Client: The target is Condensin complex subunit 1 C-terminal domain-containing protein, from Streblomastix strix: MKECNGLDSIMTLFNANINKESKDLAAISLSHLYRGQEIKDKSHKEIIAYLKTLINDPNEQIKESAKNGLQDLAGNSINKAEIEADGFAIPK

The starting nanobody, numbered sequentially along its chain, is: EVQLVESGGGLVQAGGSLRLFCAASGFTFSTYDMAWLRQAPGKRREWVALINRDDLALYADSVKDRFTISRDNAKNTVSLQMNSLKPEDTAIYFCARFWNVDFDLWGQGTQVTVSS

Co-folded model of the target and the binder:
């Protein structure tokens, strides 16, 4: 069944930028939900850029989950190219 | 064979609590992201909560701080604890599996009715 307000809702939470906690969790969730599929959304670059900021987050769960999310996304060549832009090294 | 089965729905007064359960079978549960969605009469189905395979949870704004999603990979279950229920929470609640950028497996749903 085509998505009914699920993935779009999480994308909306990310873009709403209500607070750091919601944005962190939305970005991480999106990276895991895509699981190496191309992020086909206009927010593609913003999501990846935001995830990159989380790999140094002082919260250990956020940091490790963001690293896992970036690794999952990098299974797709388009996502990987965006992640590695400007010489960023994918963690692990 | 591959299925999700919800339970725990019912009638509750506003301010009350319910706990929903979703039993998964026929697939490798621990490798999937799981969610609860709901559909009120005359409304579109809406996402309520997500729990990813790393046990990280995310909630829709309308239920944040009132609902808690959890998973038990040993028992192949997803739960939704619903506290401080409001009449607006009245809906059929569905457990769903997320795969390939979509919810590809659904339960039949469990009715939750919150009376004022």
């Amino acid at each position: 069944m085509k998505e009914c307000n699920g993935l779009d809702s999480i994308m909306t939470l990310f873009n709403a930028n209500i607070n750091k906690e919601s944005k962190d969790l939305a970005a991480i969730s999106l990276s895991h939900l895509y699981r190496g599929q191309e992020i086909k959304d206009k927010s593609h670059k913003e999501i990846i850029a935001y995830l990159k900021t989380l790999i140094n987050d002082p919260n250990e769960q956020i940091k490790e989950s963001a690293k896992n999310g970036l690794q999952d996304l990098a299974g797709n060549s388009i996502n990987k190219a965006e992640i590695e832009a400007d010489g960023f090294a994918i963690p692990k | 064979e591959v299925q999700l089965v919800e339970s725990g729905g019912g009638l509750v007064q506003a301010g009350g609590s319910l706990r929903l359960f979703c039993a998964a079978s026929g697939f490798t549960f621990s490798t999937y992201d799981m969610a609860w969605l709901r559909q009120a009469p005359g409304k579109r189905r809406e996402w309520v909560a997500l729990i990813n395979r790393d046990d990280l949870a995310l909630y829709a704004d309308s239920v944040k701080d009132r609902f808690t999603i959890s998973r038990d990979n040993a028992k192949n279950t997803v739960s939704l604890q619903m506290n401080s229920l409001k009449p607006e929470d009245t809906a059929i609640y569905f457990c769903a599996r997320f795969w390939n950028v979509d919810f590809d497996l659904w339960g039949q749903g469990t009715q939750v009715t919150v009376s004022s």

Consultant: All structures and binding effects here are model predictions, so experiments might show something different.

Client: Before I put A57I on the order sheet, does it hurt binding?

Consultant: Yes, predicted binding suffers badly. The binder's Ala57, in CDR2, only grazes target Leu25, and with isoleucine there is no reliable pose. A branched side chain may disturb the loop, though that faint contact explains little.

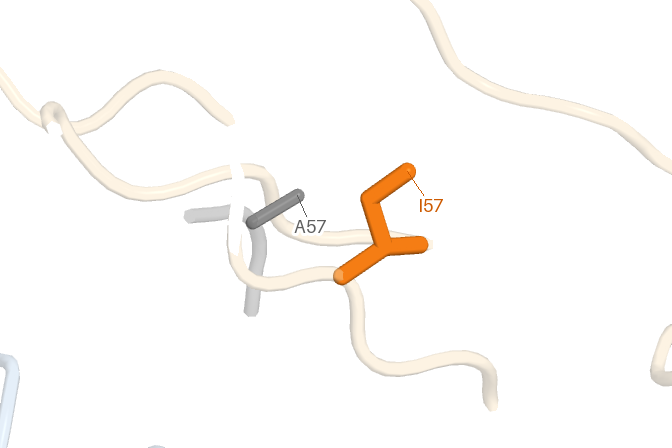
A57I, with no target residue close enough to draw; close-ups show old side chains in gray, new ones in orange and target residues in blue. Here and below, any dashes link polar atoms that lie close in one sampled model; the text counts only contacts that most of the models share.

Client: Does V101W strengthen binding?

Consultant: No, modelled binding gets much weaker. Val101, in the binder's CDR3, rests against target Tyr34. Tryptophan leaves the placement uncertain, perhaps because its double ring needs too much room.

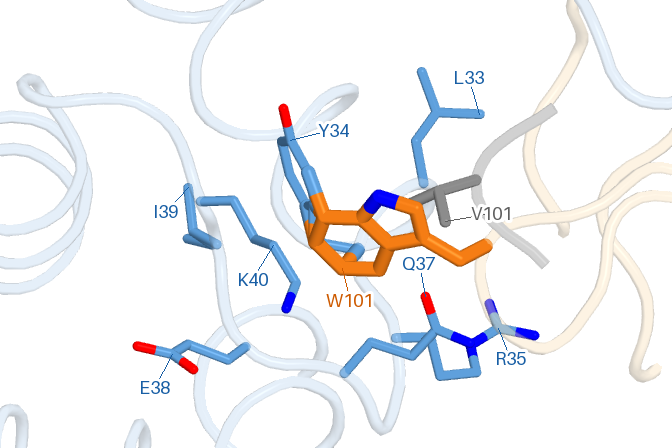
V101W near target Leu33, Tyr34 and Gln37.

Client: Is binding worse or better with F98M?

Consultant: Far worse, by prediction. The binder's Phe98, in CDR3, lies against target Leu33, and methionine yields no dependable complex. Both are hydrophobic, so the flat, rigid ring may be what matters.

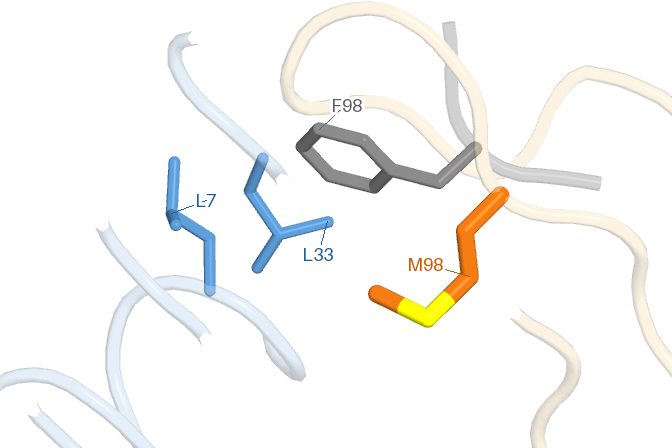
F98M beside target Leu7 and Leu33.

Client: Can you tell me whether F103W damages the interface?

Consultant: No, it likely benefits predicted binding. In CDR3, Phe103 sits against target Gly6. Tryptophan instead meets target Asn5 and hydrogen-bonds to its backbone, which phenylalanine's ring cannot do. F103W is carried forward into the best design so far.

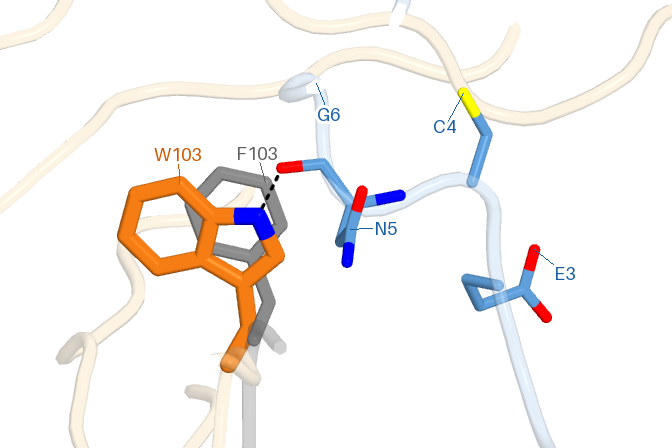
F103W beside target Asn5 and Gly6.

Client: Would ordering D55G/V101W hurt binding?

Consultant: Yes, predicted binding suffers greatly, with no trustworthy pose. The binder's Asp55, in CDR2, has no lasting target contact, while Val101 touches target Tyr34 and Gln37. V101W is already damaging alone in the starting design, so it may suffice to explain this.

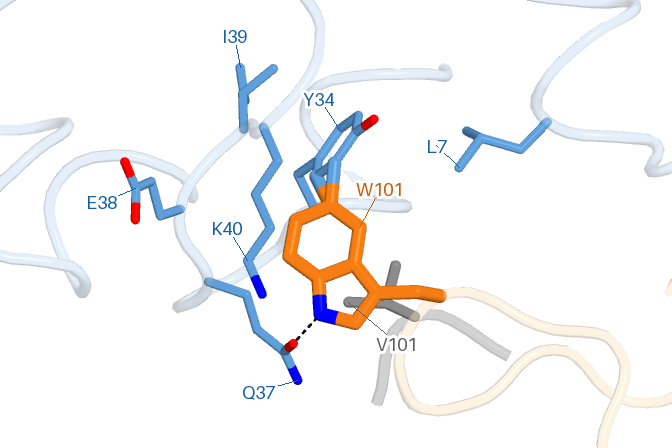
V101W, from D55G/V101W, near target Tyr34 and Gln37.

Client: Does D54N/L58P strengthen binding?

Consultant: No, computed binding gets weaker. Both sit in CDR2. Asn54 keeps aspartate's hydrogen bond to target Asn68, and trades target His32 for contacts with Gln61 and Ser65. Leu58 covers target Ile10, Leu13, Leu25 and Ala26, whereas proline only brushes Leu13 and Ser29. The binder's Phe98 also loses target Leu7. Uncovering that hydrophobic patch is a plausible cause, but neither change is tested alone.

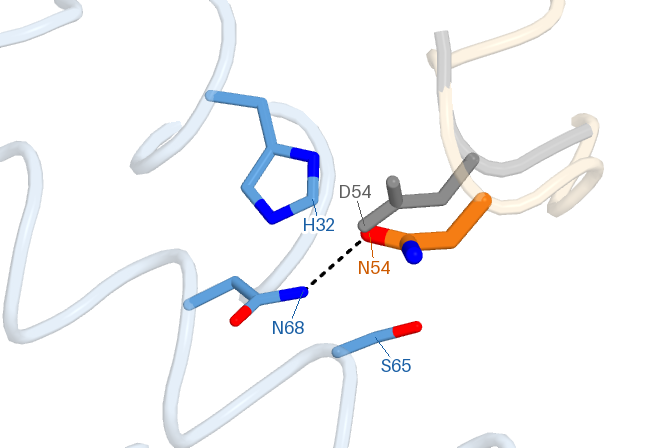
D54N, from D54N/L58P, with target His32, Ser65 and Asn68.

Client: Is binding worse or better with N52F?

Consultant: Worse, in the model. Asn52, in CDR2, hardly reaches target Ile28 and His32, while phenylalanine presses against Ser29, His32 and Leu33. But the binder's Asp33, Trp47 and Asp54 lose their hold on target Leu33, Ser9 and His32, respectively. In this setting the ring seems to cost its neighbours more than it adds.

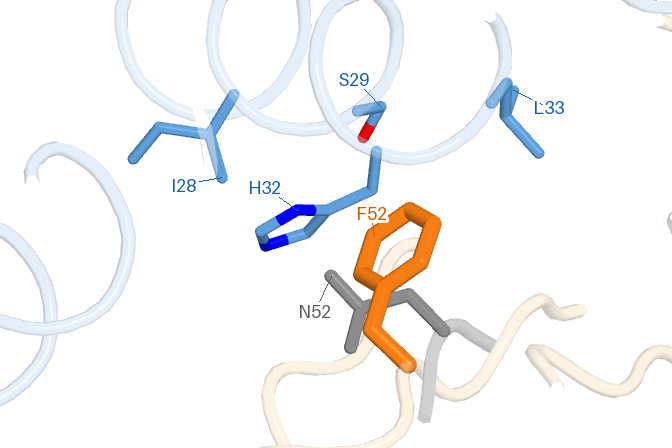
N52F among target Ile28, Ser29, His32 and Leu33.

Client: Does D33N/W103V damage the interface?

Consultant: Yes, predicted binding likely suffers severely, and the pose becomes uncertain. The binder's Asp33, in CDR1 against target Leu33, loses its charge, and Trp103 gives up the ring that bonds to target Asn5. Either or both could be responsible.

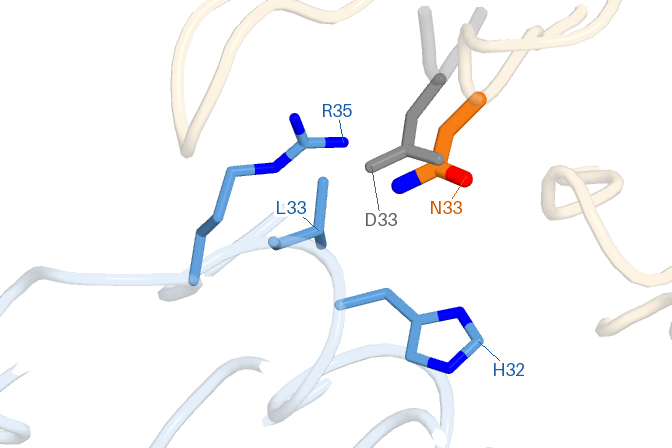
D33N, from D33N/W103V, near target His32, Leu33 and Arg35.

Client: Before I order L56Y/D102A, does it hurt binding?

Consultant: Yes, heavily: no convincing complex is predicted. In CDR2, Leu56 nestles against target Leu25, Ile28 and Gln61, while Asp102 in CDR3 just skims target Asn5. Tyrosine may fit the leucine's site poorly, but I cannot separate that from losing the aspartate.

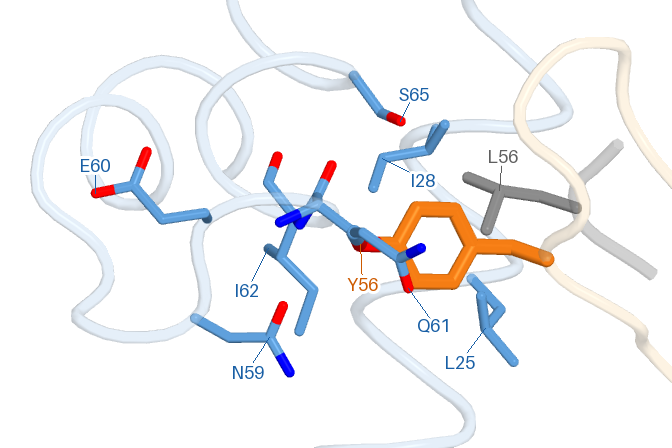
L56Y, from L56Y/D102A, near target Leu25, Ile28 and Gln61.

Client: Does R53Y strengthen binding?

Consultant: No, predicted binding stays about the same. Arg53, in CDR2, forms a salt bridge with target Asp72 and bonds to the His32 backbone, but lies near the like-charged Arg35. Tyrosine packs against all three and hydrogen-bonds to Asp72. The binder's Asp33 gains a salt bridge to Arg35, and its Asp54 a hydrogen bond to His32. Gains and losses apparently balance, and Arg53 stays.

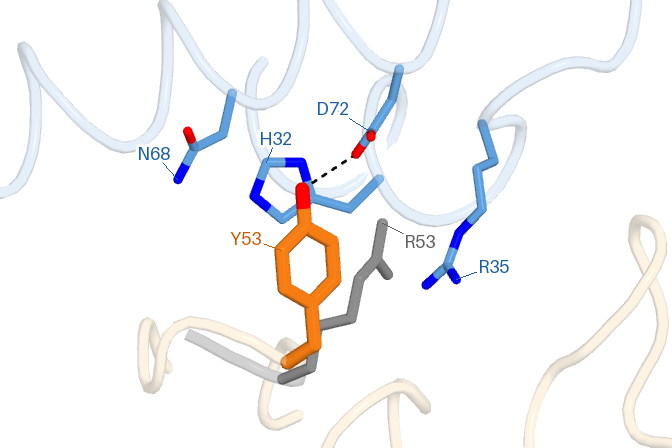
R53Y with target His32, Arg35 and Asp72.

Client: Is binding worse or better with W103H?

Consultant: Better, as modelled. Histidine drops tryptophan's bond to target Asn5 and makes no steady contact itself. Elsewhere, the binder's Trp47 and Phe98 reach target Met1, and its Leu56 reaches Ile62, while its Asp33, Asp54 and Phe98 lose Leu33, His32 and Leu7. The benefit may be indirect, through a shift in seating. The best design so far now carries His103.

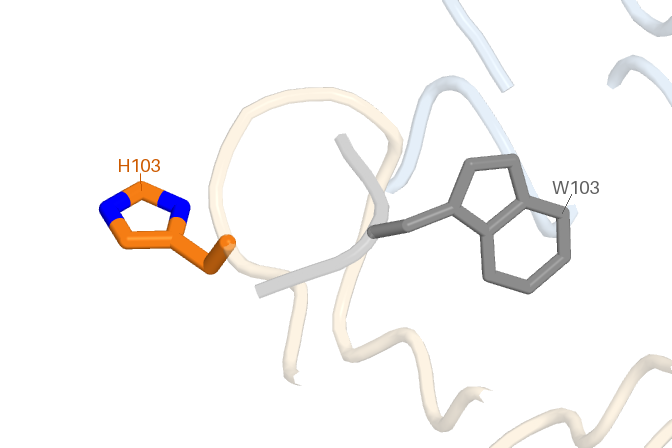
W103H, with the old binder laid onto the new pose and no target residue close enough to draw.

Client: Could you tell me whether N100S damages the interface?

Consultant: Yes, computed binding likely suffers. Asn100, in CDR3, hydrogen-bonds to the backbone of target Arg35 and packs against Arg35 and Gln37. Serine merely grazes the area and is probably too short to make that bond. The binder's Val101 gains target Tyr34, evidently without compensating.

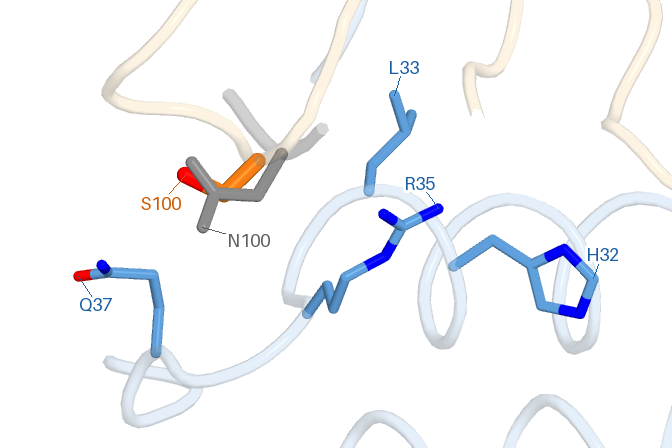
N100S near target Leu33, Arg35 and Gln37.

Client: With His103 in place, does V101W hurt binding?

Consultant: Yes, predicted binding again suffers badly. The binder's Val101 now tucks against target Lys2, Leu7 and Leu33, with a backbone-to-backbone hydrogen bond to Leu33. Tryptophan gives no settled pose, suggesting that this close approach leaves little spare room.

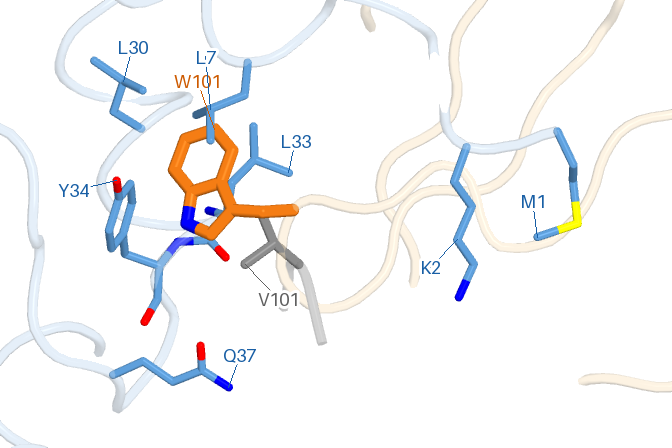
V101W near target Lys2, Leu7 and Leu33.

Client: Does R53S strengthen binding?

Consultant: No, modelled binding is about unchanged. Serine gives up arginine's bonds to target His32 and Asp72, but also removes the positive charge beside Arg35. The binder's Asp33 and Leu58 gain target His32 and Ala26, while its Asp54 and Asp102 lose Asn68 and Gln37. The salt bridge looks dispensable, though the change is not kept.

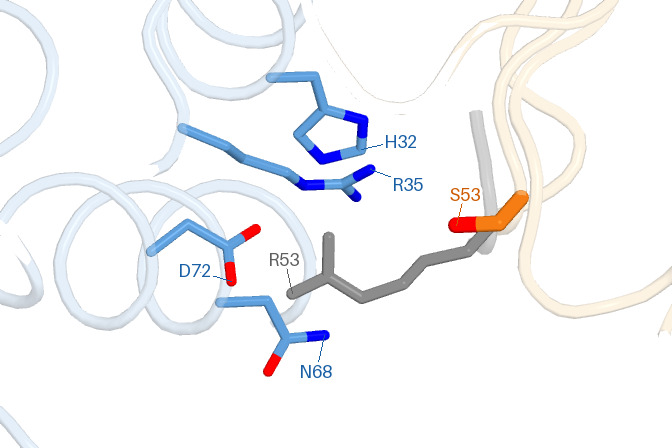
R53S with target His32, Arg35 and Asp72.

Client: Is binding worse or better with L56D?

Consultant: Much worse, with no credible pose predicted. The binder's Leu56 now contacts target Leu25, Ile28, Gln61, Ile62 and Ser65. Burying a negative charge against this largely hydrophobic patch would probably be costly.

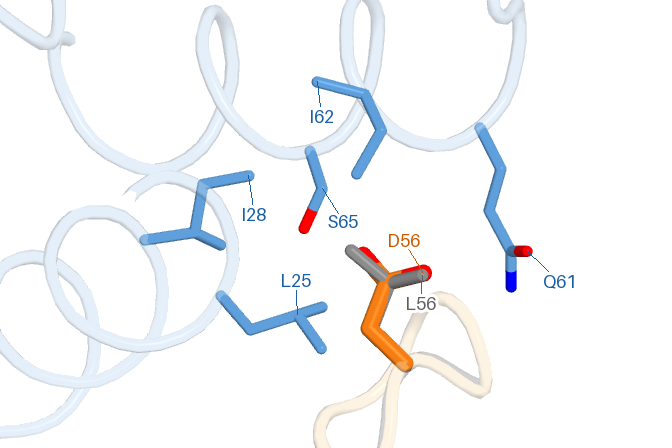
L56D laid onto the earlier design's pose, beside target Leu25, Ile28 and Ile62.

Client: Does Y32R damage the interface?

Consultant: Yes, predicted binding likely suffers a great deal, and the pose is unresolved. The binder's Tyr32, in CDR1, has no steady target contact, so contacts don't explain this. Arginine might unsettle the loop or repel target Arg35.

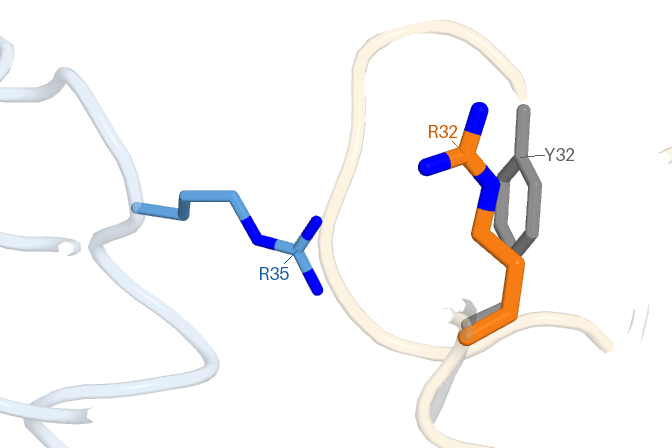
Y32R laid onto the earlier design's pose, near target Arg35.

Client: Before V101E goes on the order sheet, does it hurt binding?

Consultant: Yes, predicted binding falls sharply, with no dependable placement. Glutamate replaces the binder valine lying against target Leu7 and Leu33, and nearby target Lys2 doesn't rescue it. Together with the tryptophan variants, this suggests a site for something small and nonpolar.

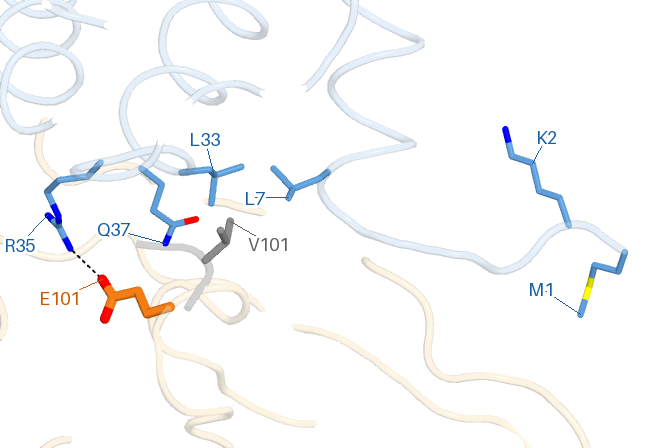
V101E near target Lys2, Leu7 and Leu33.

Client: Does R53L strengthen binding?

Consultant: No, computed binding gets far weaker, and no reliable pose emerges. Leucine cannot replace the binder arginine's bonds to target His32 and Asp72. Since serine is tolerated without them, the trouble may be a purely greasy side chain in polar surroundings.

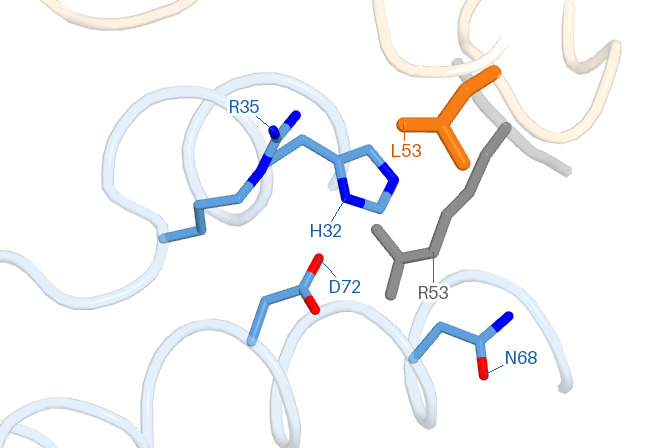
R53L among target His32, Arg35 and Asp72.

Client: Is binding worse or better with N52F/R53Y?

Consultant: Better, by prediction, and both are kept. The binder's Phe52 gives up asparagine's hydrogen bond to target Ser65 but covers Ser29, His32 and Leu33. Tyr53 packs against target His32, Arg35, Asn68 and Asp72, swapping the Asp72 salt bridge for a hydrogen bond. The binder's Asp33 pairs with target Arg35, its Asp54 bonds to His32 and its Leu50 reaches Met1, although its Trp47 and Leu56 shed some packing.

Singly, N52F is predicted to hurt and R53Y to be neutral, but those variants carry Trp103. The rings may cooperate, or His103 may change how they fit.

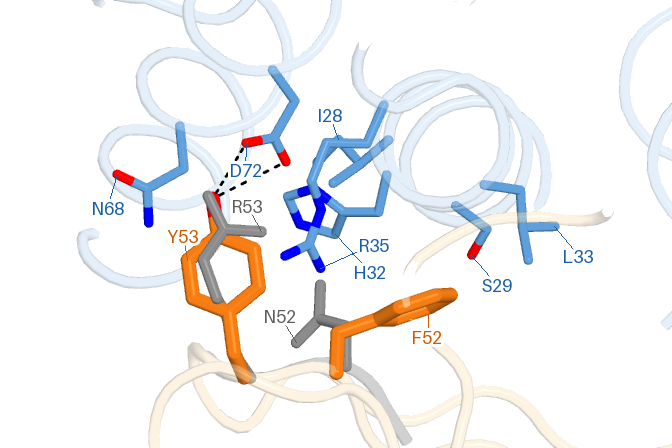
N52F/R53Y with target Ser29, His32, Leu33, Arg35 and Asp72.

Client: Which design is best overall?

Consultant: That variant, carrying N52F/R53Y/F103H relative to the start. It has a confident modelled interface and far better predicted binding than the starting design: EVQLVESGGGLVQAGGSLRLFCAASGFTFSTYDMAWLRQAPGKRREWVALIFYDDLALYADSVKDRFTISRDNAKNTVSLQMNSLKPEDTAIYFCARFWNVDHDLWGQGTQVTVSS

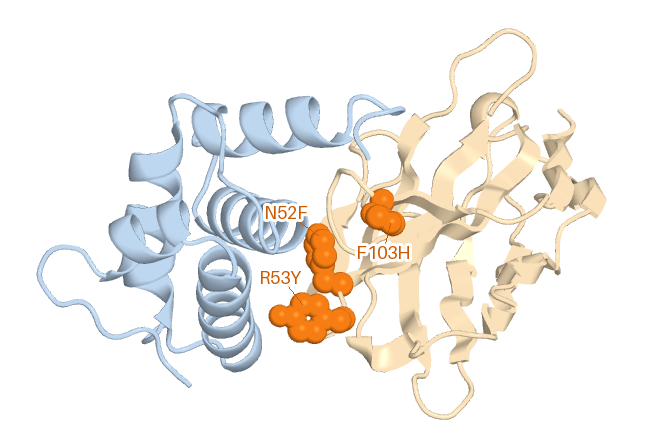
The final complex, with the target pale blue, the binder pale orange and side chains that differ from the start as orange spheres.

Client: What does this target want from a binder?

Consultant: The predictions favor hydrophobic cover for its helices: binder Leu56 and Leu58 around target Leu25, and Phe98 and a compact Val101 against target Leu33. Framework Trp47 adds contacts with target Met1, Gly6 and Ser9.

Around target His32, Arg35 and Asp72, they favor rings and polar partners: binder Phe52 together with Tyr53, Asp33 for the Arg35 charge, Asp54 for hydrogen bonds to His32, Ser65 and Asn68, and Asn100 for the Arg35 backbone. At binder position 103, histidine does best despite making no steady contact.

On the binder, they disfavor bulk or negative charge at 101, aspartate at 56, leucine at 53, methionine at 98 and serine at 100. They also favor keeping Tyr32 and Ala57, whose tested replacements are damaging even though the originals hardly meet the target.